The target is a bacterial Smr domain-containing protein.

Target sequence: MKLKLDLHDIFNKGHEIDKALRGIIDEAVQKKAATVEIIPGKGSGQLKKKVIRFLEQKDIKQLYHRIEKDGDNWGRLFVHFRHDAPTGRRGRGR

Starting antibody Fv, numbered sequentially along each chain: VH: DVQLQESGPSLVKPSQTLSLTCSVTGDSIESYHWSWIRKFPGNRLEYMGYVFFSGSADYNPSLKSRISITRDTSKNQYYLDLNSVTTEDTATYYCANAGGEYWGQGTLVTVSA VL: DIVLTQSPATLSVTPGNSVSLSCRASQSVGLFSHWYQQKSHESPRLLIKAASFRMSGIPSRFSGSGSGTDFTLSINSVETEDFGMYFCQQSYSILETFGGGTKLEIK

A model of the two together, with the target as the first chain:
Amino acid sequence: MKLKLDLHDIFNKGHEIDKALRGIIDEAVQKKAATVEIIPGKGSGQLKKKVIRFLEQKDIKQLYHRIEKDGDNWGRLFVHFRHDAPTGRRGRGR
Amino acid sequence: DVQLQESGPSLVKPSQTLSLTCSVTGDSIESYHWSWIRKFPGNRLEYMGYVFFSGSADYNPSLKSRISITRDTSKNQYYLDLNSVTTEDTATYYCANAGGEYWGQGTLVTVSA
Amino acid sequence: DIVLTQSPATLSVTPGNSVSLSCRASQSVGLFSHWYQQKSHESPRLLIKAASFRMSGIPSRFSGSGSGTDFTLSINSVETEDFGMYFCQQSYSILETFGGGTKLEIK
Repeated sequence: MKLKLDLHDIFNKGHEIDKALRGIIDEAVQKKAATVEIIPGKGSGQLKKKVIRFLEQKDIKQLYHRIEKDGDNWGRLFVHFRHDAPTGRRGRGR
Repeated sequence: DVQLQESGPSLVKPSQTLSLTCSVTGDSIESYHWSWIRKFPGNRLEYMGYVFFSGSADYNPSLKSRISITRDTSKNQYYLDLNSVTTEDTATYYCANAGGEYWGQGTLVTVSA
Repeated sequence: DIVLTQSPATLSVTPGNSVSLSCRASQSVGLFSHWYQQKSHESPRLLIKAASFRMSGIPSRFSGSGSGTDFTLSINSVETEDFGMYFCQQSYSILETFGGGTKLEIK
């Protein structure tokens, strides 16, 4: 399951941005989503920085597995979670 | 398949800077937060700090005055610099992702005159 | 600093028997306590994340429980490959800390 958060319409509402970011991550954990796509919106390096700072908070960074950037620049970030069942492969006794 | 490997000197003199490299393969260094952890003689583990996926860093306050963790995305490597070392810094040093899923093999660094 | 106190320091067990290892935090860490195994000359291996989530490839005989300040790692029917050091670790605070460890050894 994949979730999407587009911040375009609230980019100047700092409190609403924090609430929306917290909300989508909490929803992803609750619903065991594999991925959250976050779209900061057009033309705002500051909103991208806010998203990065949010994702680097101690209680947030430990909820997800890895970050994938859109390779074309500022467009969006993908937050990947590790809720998936094992692929059936076992450890080798390490 | 993410793999980590520490490299650097095994012997450092007191007052010098301890510099280690973690080489990452199997994924981009920009996809994870990365940490340095050390294990002292006697099995005590200490979290030293980490570099975030963005390249900013955060440090154990007890080390803040003499530690630096940086990265080079073009080489897919991140680094530990620990200044002004003493014999108390003798430990096995590990690189790992912040989630603890991937670890290097560890490298023993001895600080001795 | 959040101090994690592990007990017992050493646990001697005959293979086939079950054991429980304790980790107590000096303040609540919610569910942000994790369990690692470290065998001689190896790197730590994450067994249990967030108190009770067993990592992929970890045998089902390992289980974790607890929240707040009290956490337990249980090993049903210990096997010879399970002997080694076990550490709990908290990630609740910016300064992450490890417990002092429990050595699991053959009786």

All structures and effects described here are model predictions, and none has been tested experimentally.

## Design 1: heavy CDR2 and two light loops

The replacements are heavy F52->L + heavy S54->Y + light F32->L + light I94->F. Originally, heavy F52 lies against target E56 and K61, heavy S54 hydrogen-bonds to target E56, light F32 touches target Q62, and light I94 touches target K58. Predicted binding drops sharply. No reliable binding geometry emerges, and the loss cannot be assigned to any one replacement.

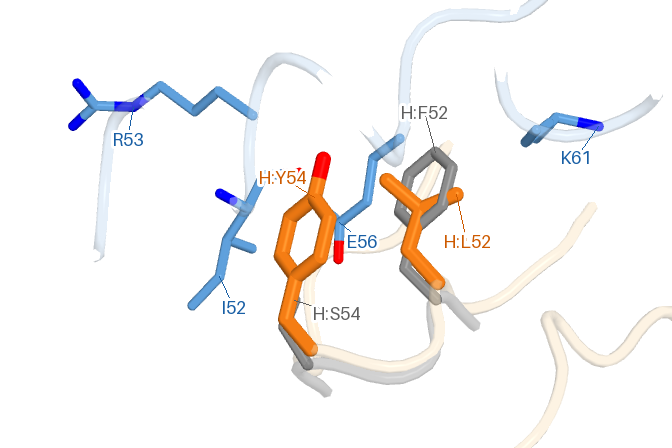
Heavy S54->Y + heavy F52->L overlaid on the parent pose near target I52, R53, E56 and K61, with old side chains gray, new ones orange and target residues blue. In every panel, a dashed line is a polar contact in that particular model; a bond that most other predictions lack is treated as absent in the text.

## Design 2: all three heavy loops

This design tries heavy S31->A + heavy Y32->G + heavy S56->Q + heavy Y102->N. Heavy S31 hydrogen-bonds to target R66 and I67, and heavy S56 to target E56. Heavy Y32 and Y102 rest against target R66 and H65, respectively. The combination seems to hurt modelled binding badly. The binder has no dependable placement, possibly because two contacting rings disappear together.

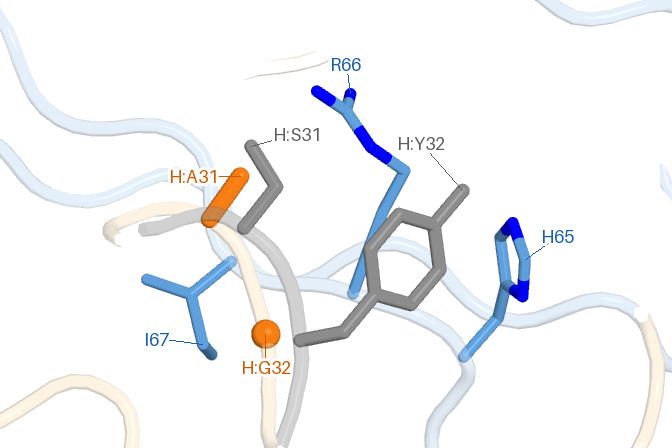
Heavy S31->A + heavy Y32->G beside target H65, R66 and I67.

## Design 3: threonine at heavy 54

Heavy S54->T changes a serine that holds target E56 through both backbone and side-chain hydrogen bonds. This binder is predicted to underperform the parent sequence. Threonine keeps only the side-chain bond, and heavy F53 and S56 also lose contact with target E56. The extra methyl group probably disturbs a closely fitted loop.

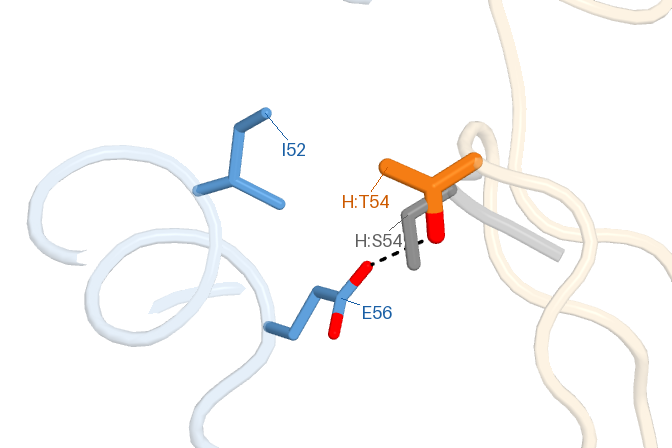
Heavy S54->T with target I52 and E56.

## Design 4: heavy 32 and light 53

In heavy Y32->K + light F53->Y, the original tyrosine leans on target R66, while the phenylalanine has no consistent partner. Computed binding falls steeply. The complex is too uncertain to read, but a lysine near target R66 would plausibly trade packing for charge repulsion.

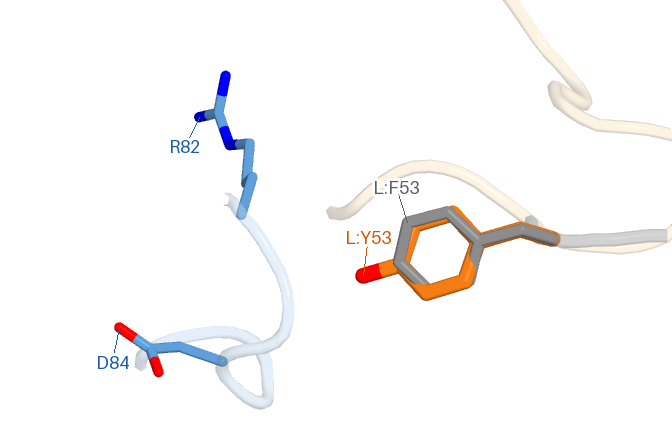
Light F53->Y overlaid on the parent pose near target R82 and D84.

## Design 5: leucine at heavy 31

Heavy S31->L replaces the serine that hydrogen-bonds to target R66 and the backbone of target I67. In the model, this alone appears very damaging to binding. No trustworthy pose remains. A bulky, nonpolar side chain may fit poorly where the two backbones meet.

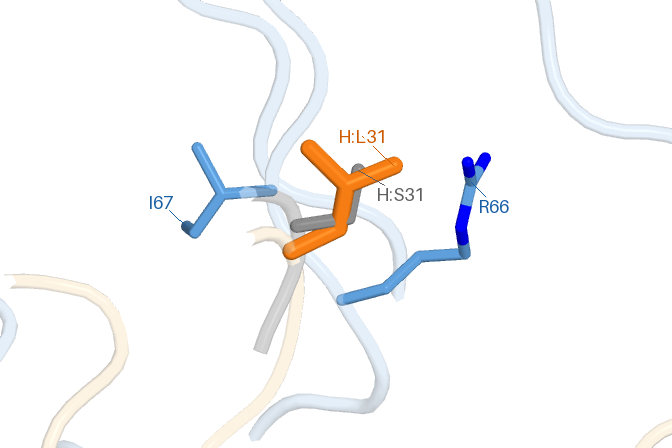
Heavy S31->L next to target R66 and I67.

## Design 6: asparagine at heavy 52

Heavy F52->N removes the ring lying against target E56 and K61. The binder is expected to fall far behind the parent sequence, and its placement is unresolved. Both target residues have hydrocarbon stems beneath their charged tips, which a short polar amide probably covers poorly.

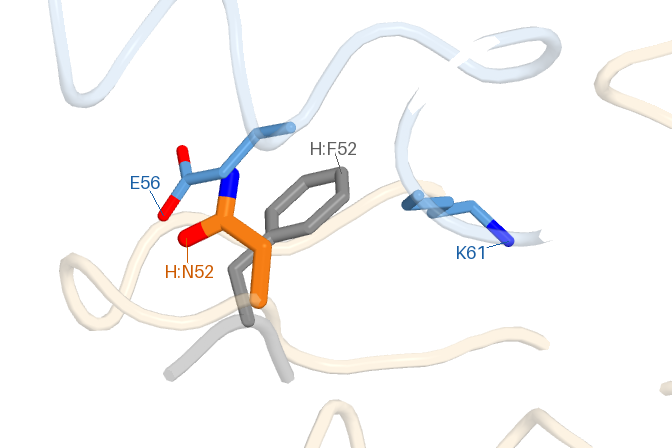
Heavy F52->N overlaid on the parent pose with target E56 and K61.

## Design 7: three aromatics and a serine

Next comes heavy Y50->I + heavy F53->Y + light F32->D + light S91->A. Heavy Y50 touches target K61, and heavy F53 sits among target I52, L55, E56, I67 and K69. Both light residues contact target Q62. Predicted binding drops a long way, leaving no clear pose. A hydroxyl in the partly hydrophobic site around heavy 53 could be costly, though that replacement is not isolated.

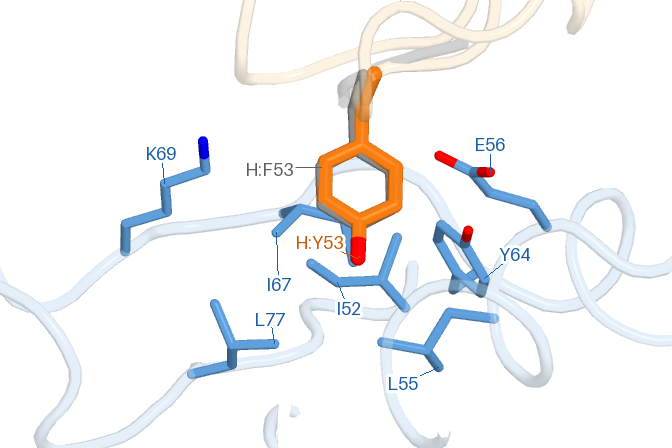
Heavy F53->Y overlaid on the parent pose among target I52, L55, E56, I67 and K69.

## Design 8: phenylalanine at heavy 32

Heavy Y32->F takes the hydroxyl off the ring contacting target R66. This seems to help computed binding, and the design becomes the parent sequence. The pose shifts, and the ring now meets both target H65 and R66. Heavy E30 gains packing against target K69, as does light F53 against target D84. Losing the hydroxyl likely lets the surfaces settle together better.

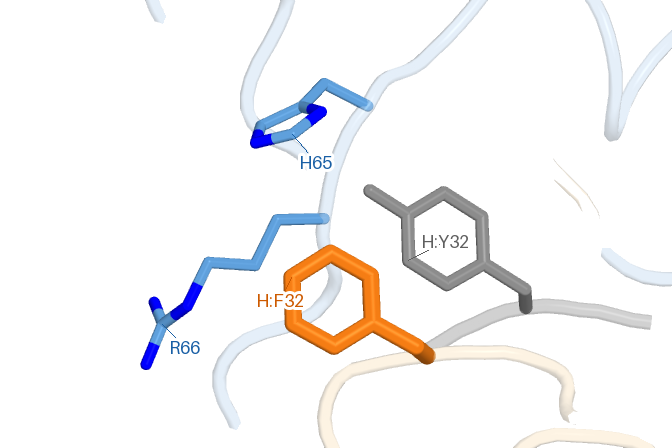
Heavy Y32->F beside target H65 and R66.

## Design 9: heavy 54 and light 92

Heavy S54->N + light Y92->F alters the serine holding target E56 and a tyrosine whose backbone hydrogen-bonds to target K58. The prediction puts this binder far below the parent sequence, without a credible pose. Given the threonine result, heavy 54 is the likelier culprit.

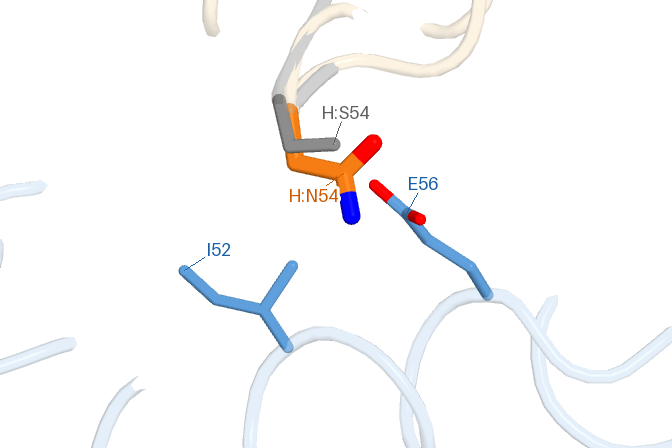
Heavy S54->N overlaid on the parent pose near target I52 and E56.

## Design 10: heavy 99 and light 92

The pair here is heavy G99->N + light Y92->H. The glycine makes no lasting contact, and the tyrosine has its backbone bond to target K58. Predicted binding rises, so both replacements are carried forward. Heavy N99 hydrogen-bonds to the backbone of target Y64. Light H92 only grazes target K58, but light E96 gains packing and a salt bridge with that lysine. Either change, or both, could explain the gain.

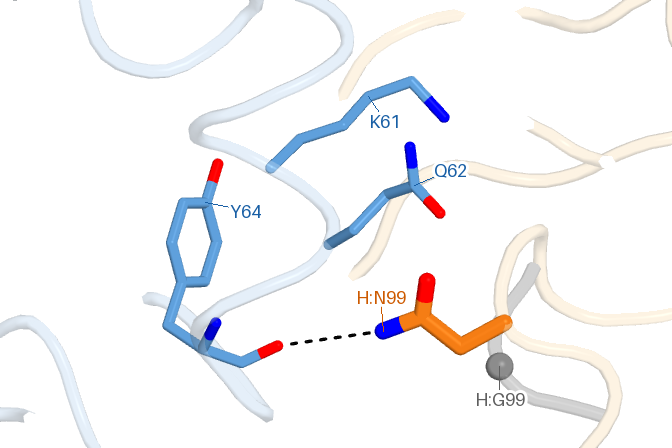
Heavy G99->N with target K61, Q62 and Y64.

## Design 11: heavy 101 and light 91

Heavy E101->T + light S91->W replaces a glutamate bonded to target H65 and R82 and a serine hydrogen-bonded to target Q62. The pair looks very harmful to modelled binding. Threonine hardly reaches target H65 and loses the salt bridge to target R82, while tryptophan rests against target Q62 without hydrogen bonds. Heavy N99 also releases target Y64. The added bulk apparently cannot make up for these polar contacts.

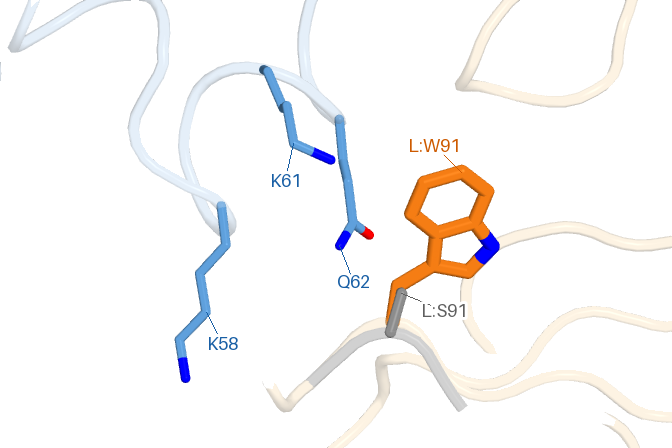
Light S91->W near target K58, K61 and Q62.

## Design 12: charged and polar side chains

This design combines heavy F32->E + heavy F52->K + heavy Y102->N + light M55->K. Heavy F32 covers target H65 and R66, heavy F52 covers target E56 and K61, and heavy Y102 meets target H65. Light M55 has no regular partner. The binder is predicted to trail the parent sequence by a wide margin. It finds no convincing placement, suggesting that polar groups substitute poorly for these rings, even beside charged target residues.

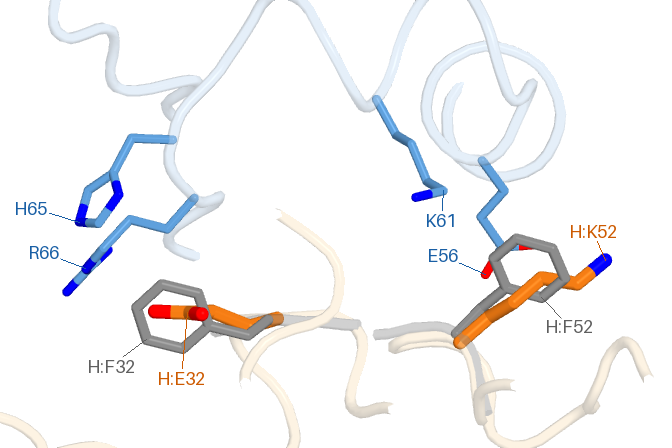
Heavy F32->E + heavy F52->K with target E56, K61, H65 and R66.

## Design 13: heavy 54 and the light loops

The set is heavy S54->D + light F32->Y + light S56->R + light S93->N. Beforehand, heavy S54 bonds to target E56, light F32 touches target Q62, light S56 has no stable contact, and light S93 brushes target K58. Expected binding drops heavily. Light Y32 adds contact with target D59, and light R56 forms a salt bridge with target D84 but sits near target R82. Heavy D54 faces target E56 without the former hydrogen bonds. These like-charge pairings probably outweigh the gains.

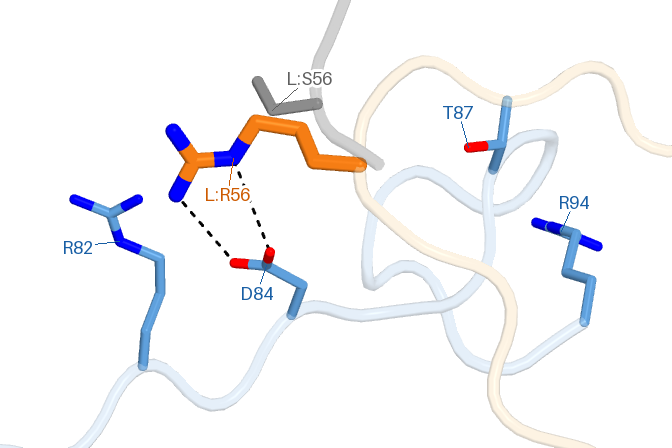
Light S56->R among target R82, D84, T87 and R94.

## Design 14: two serines and two aromatics

Here the replacements are heavy S31->N + heavy Y50->F + heavy F52->L + light S91->A. In the parent sequence, heavy S31 bonds to target R66 and I67, heavy Y50 skims target K58 and K61, heavy F52 covers target E56 and K61, and light S91 bonds to target Q62. Together they seem to help predicted binding, and all four are kept.

Heavy N31 lies against target R66 and I67 with the backbone-to-backbone bond intact. Heavy L52 retains the ring's partners, light A91 keeps its backbone bond, and heavy F50 has no persistent contact. Heavy Y102 gains a hydrogen bond to target R82 and light F32 reaches target D59, while losses include the salt bridge from heavy E30 to target K69. The contacts single out no cause. Notice that heavy F52->L and light S91->A both appear in earlier losing combinations, so a group's result need not apply to each member.

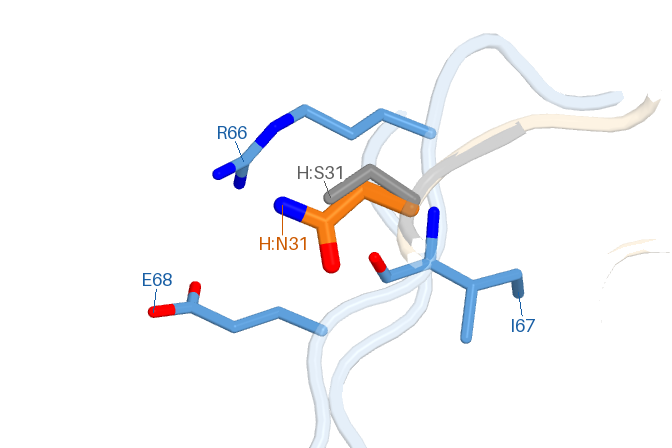
Heavy S31->N beside target R66, I67 and E68.

## Design 15: three heavy rings and light 55

Heavy F32->L + heavy F53->L + heavy Y102->N + light M55->F comes next. Heavy F32 contacts target H65 and R66, heavy F53 contacts target I52, E56 and I67, and heavy Y102 contacts target H65 and R82. Light M55 just reaches target D84. Computed binding is far weaker than for the parent sequence. In a shifted pose, heavy L32 loses target H65, heavy L53 loses target I52, and heavy N102 disengages. Light F55 meets target R82, apparently too little to offset the smaller heavy side chains.

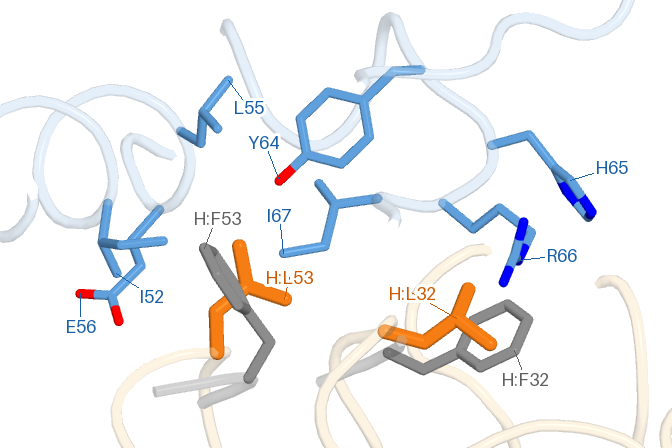
Heavy F53->L + heavy F32->L near target I52, E56, H65, R66 and I67.

## Design 16: aspartate at heavy 31

Heavy N31->D puts a charge on the residue lying against target R66 and I67. Predicted binding drops. Aspartate keeps the backbone bond and exchanges packing against target R66 for a salt bridge, so the contacts do not readily explain the loss. Stripping water from the carboxylate may cost more than the bridge returns.

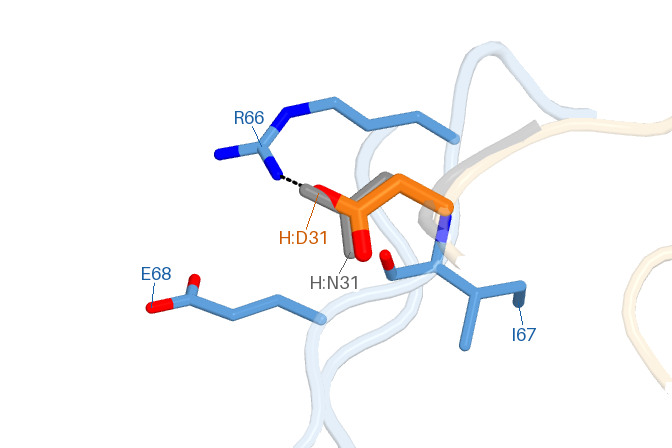
Heavy N31->D with target R66, I67 and E68.

## Design 17: threonine at light 53

Light F53->T removes a ring resting on target H83 and D84. This seems not to matter for modelled binding, and the parent sequence stays. Threonine makes no sustained contact, which suggests that the ring's packing against this target loop contributes little.

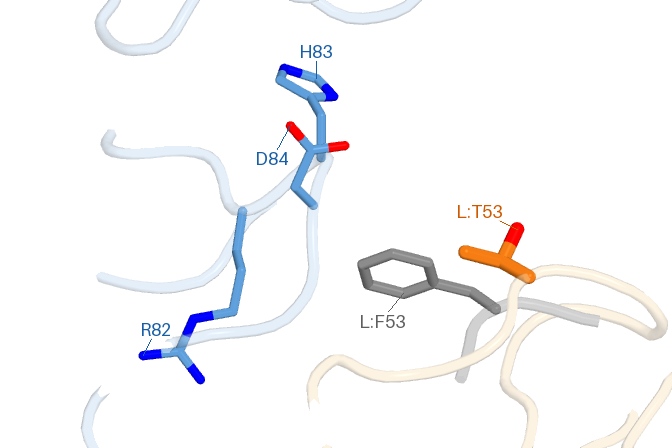
Light F53->T near target R82, H83 and D84.

## Design 18: aspartate at heavy 54

Heavy S54->D, now on its own, replaces the serine hydrogen-bonded to target E56. The binder is predicted to underperform the parent sequence severely. The hydrogen bonds vanish and two carboxylates end up close together, probably repelling each other. This replacement could also account for much of the loss in design 13.

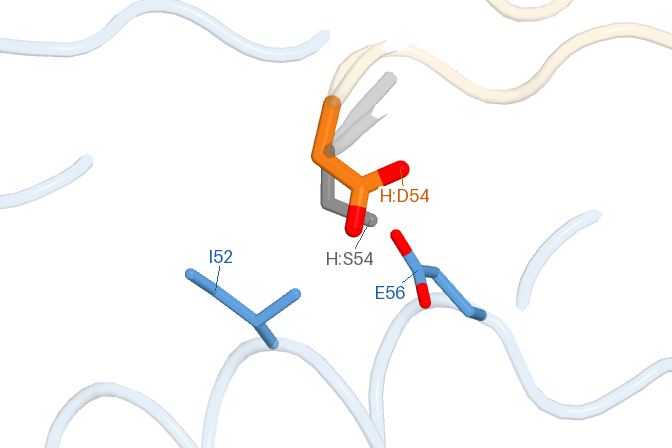
Heavy S54->D beside target I52 and E56.

## What the predictions favor

The best sequence is design 14, with much better predicted binding than the start. It carries heavy S31->N + heavy Y32->F + heavy Y50->F + heavy F52->L + heavy G99->N + light S91->A + light Y92->H.

Final Fv: VH: DVQLQESGPSLVKPSQTLSLTCSVTGDSIENFHWSWIRKFPGNRLEYMGFVLFSGSADYNPSLKSRISITRDTSKNQYYLDLNSVTTEDTATYYCANANGEYWGQGTLVTVSA VL: DIVLTQSPATLSVTPGNSVSLSCRASQSVGLFSHWYQQKSHESPRLLIKAASFRMSGIPSRFSGSGSGTDFTLSINSVETEDFGMYFCQQAHSILETFGGGTKLEIK

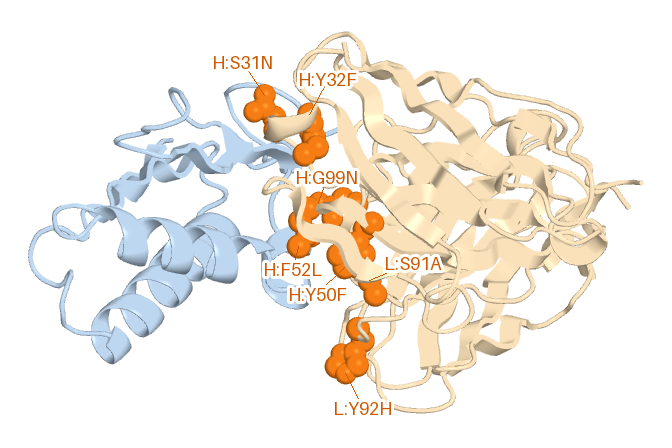
The final complex, with the target pale blue, the binder pale orange and side chains that differ from the start as orange spheres.

Against the target's helical face, the predictions favor serine at heavy 54 to hydrogen-bond to target E56. Next to it they favor nonpolar packing, with leucine or phenylalanine at heavy 52 and phenylalanine at heavy 53, although the latter is only varied in groups. Heavy H33 contacts target K61 and Y64, while light F32, light H34 and the backbone of a small residue at light 91 hold target Q62.

Along the target strand from H65 to I67, they favor a compact, neutral polar residue at heavy 31 and phenylalanine at heavy 32, the only gain traced to a single replacement. Heavy D27 pairs with target R66, heavy N99 bonds to the backbone of target Y64, and heavy E101 and Y102 engage target H65, though their individual contributions are unknown. Light 53 appears more forgiving.

The predictions argue against extra bulk or negative charge at heavy 54, leucine or aspartate at heavy 31, a polar side chain at heavy 52, and stripping several contacting rings from the heavy chain at once. Despite the target's many charges, they favor close packing and well-placed hydrogen bonds over added charged side chains.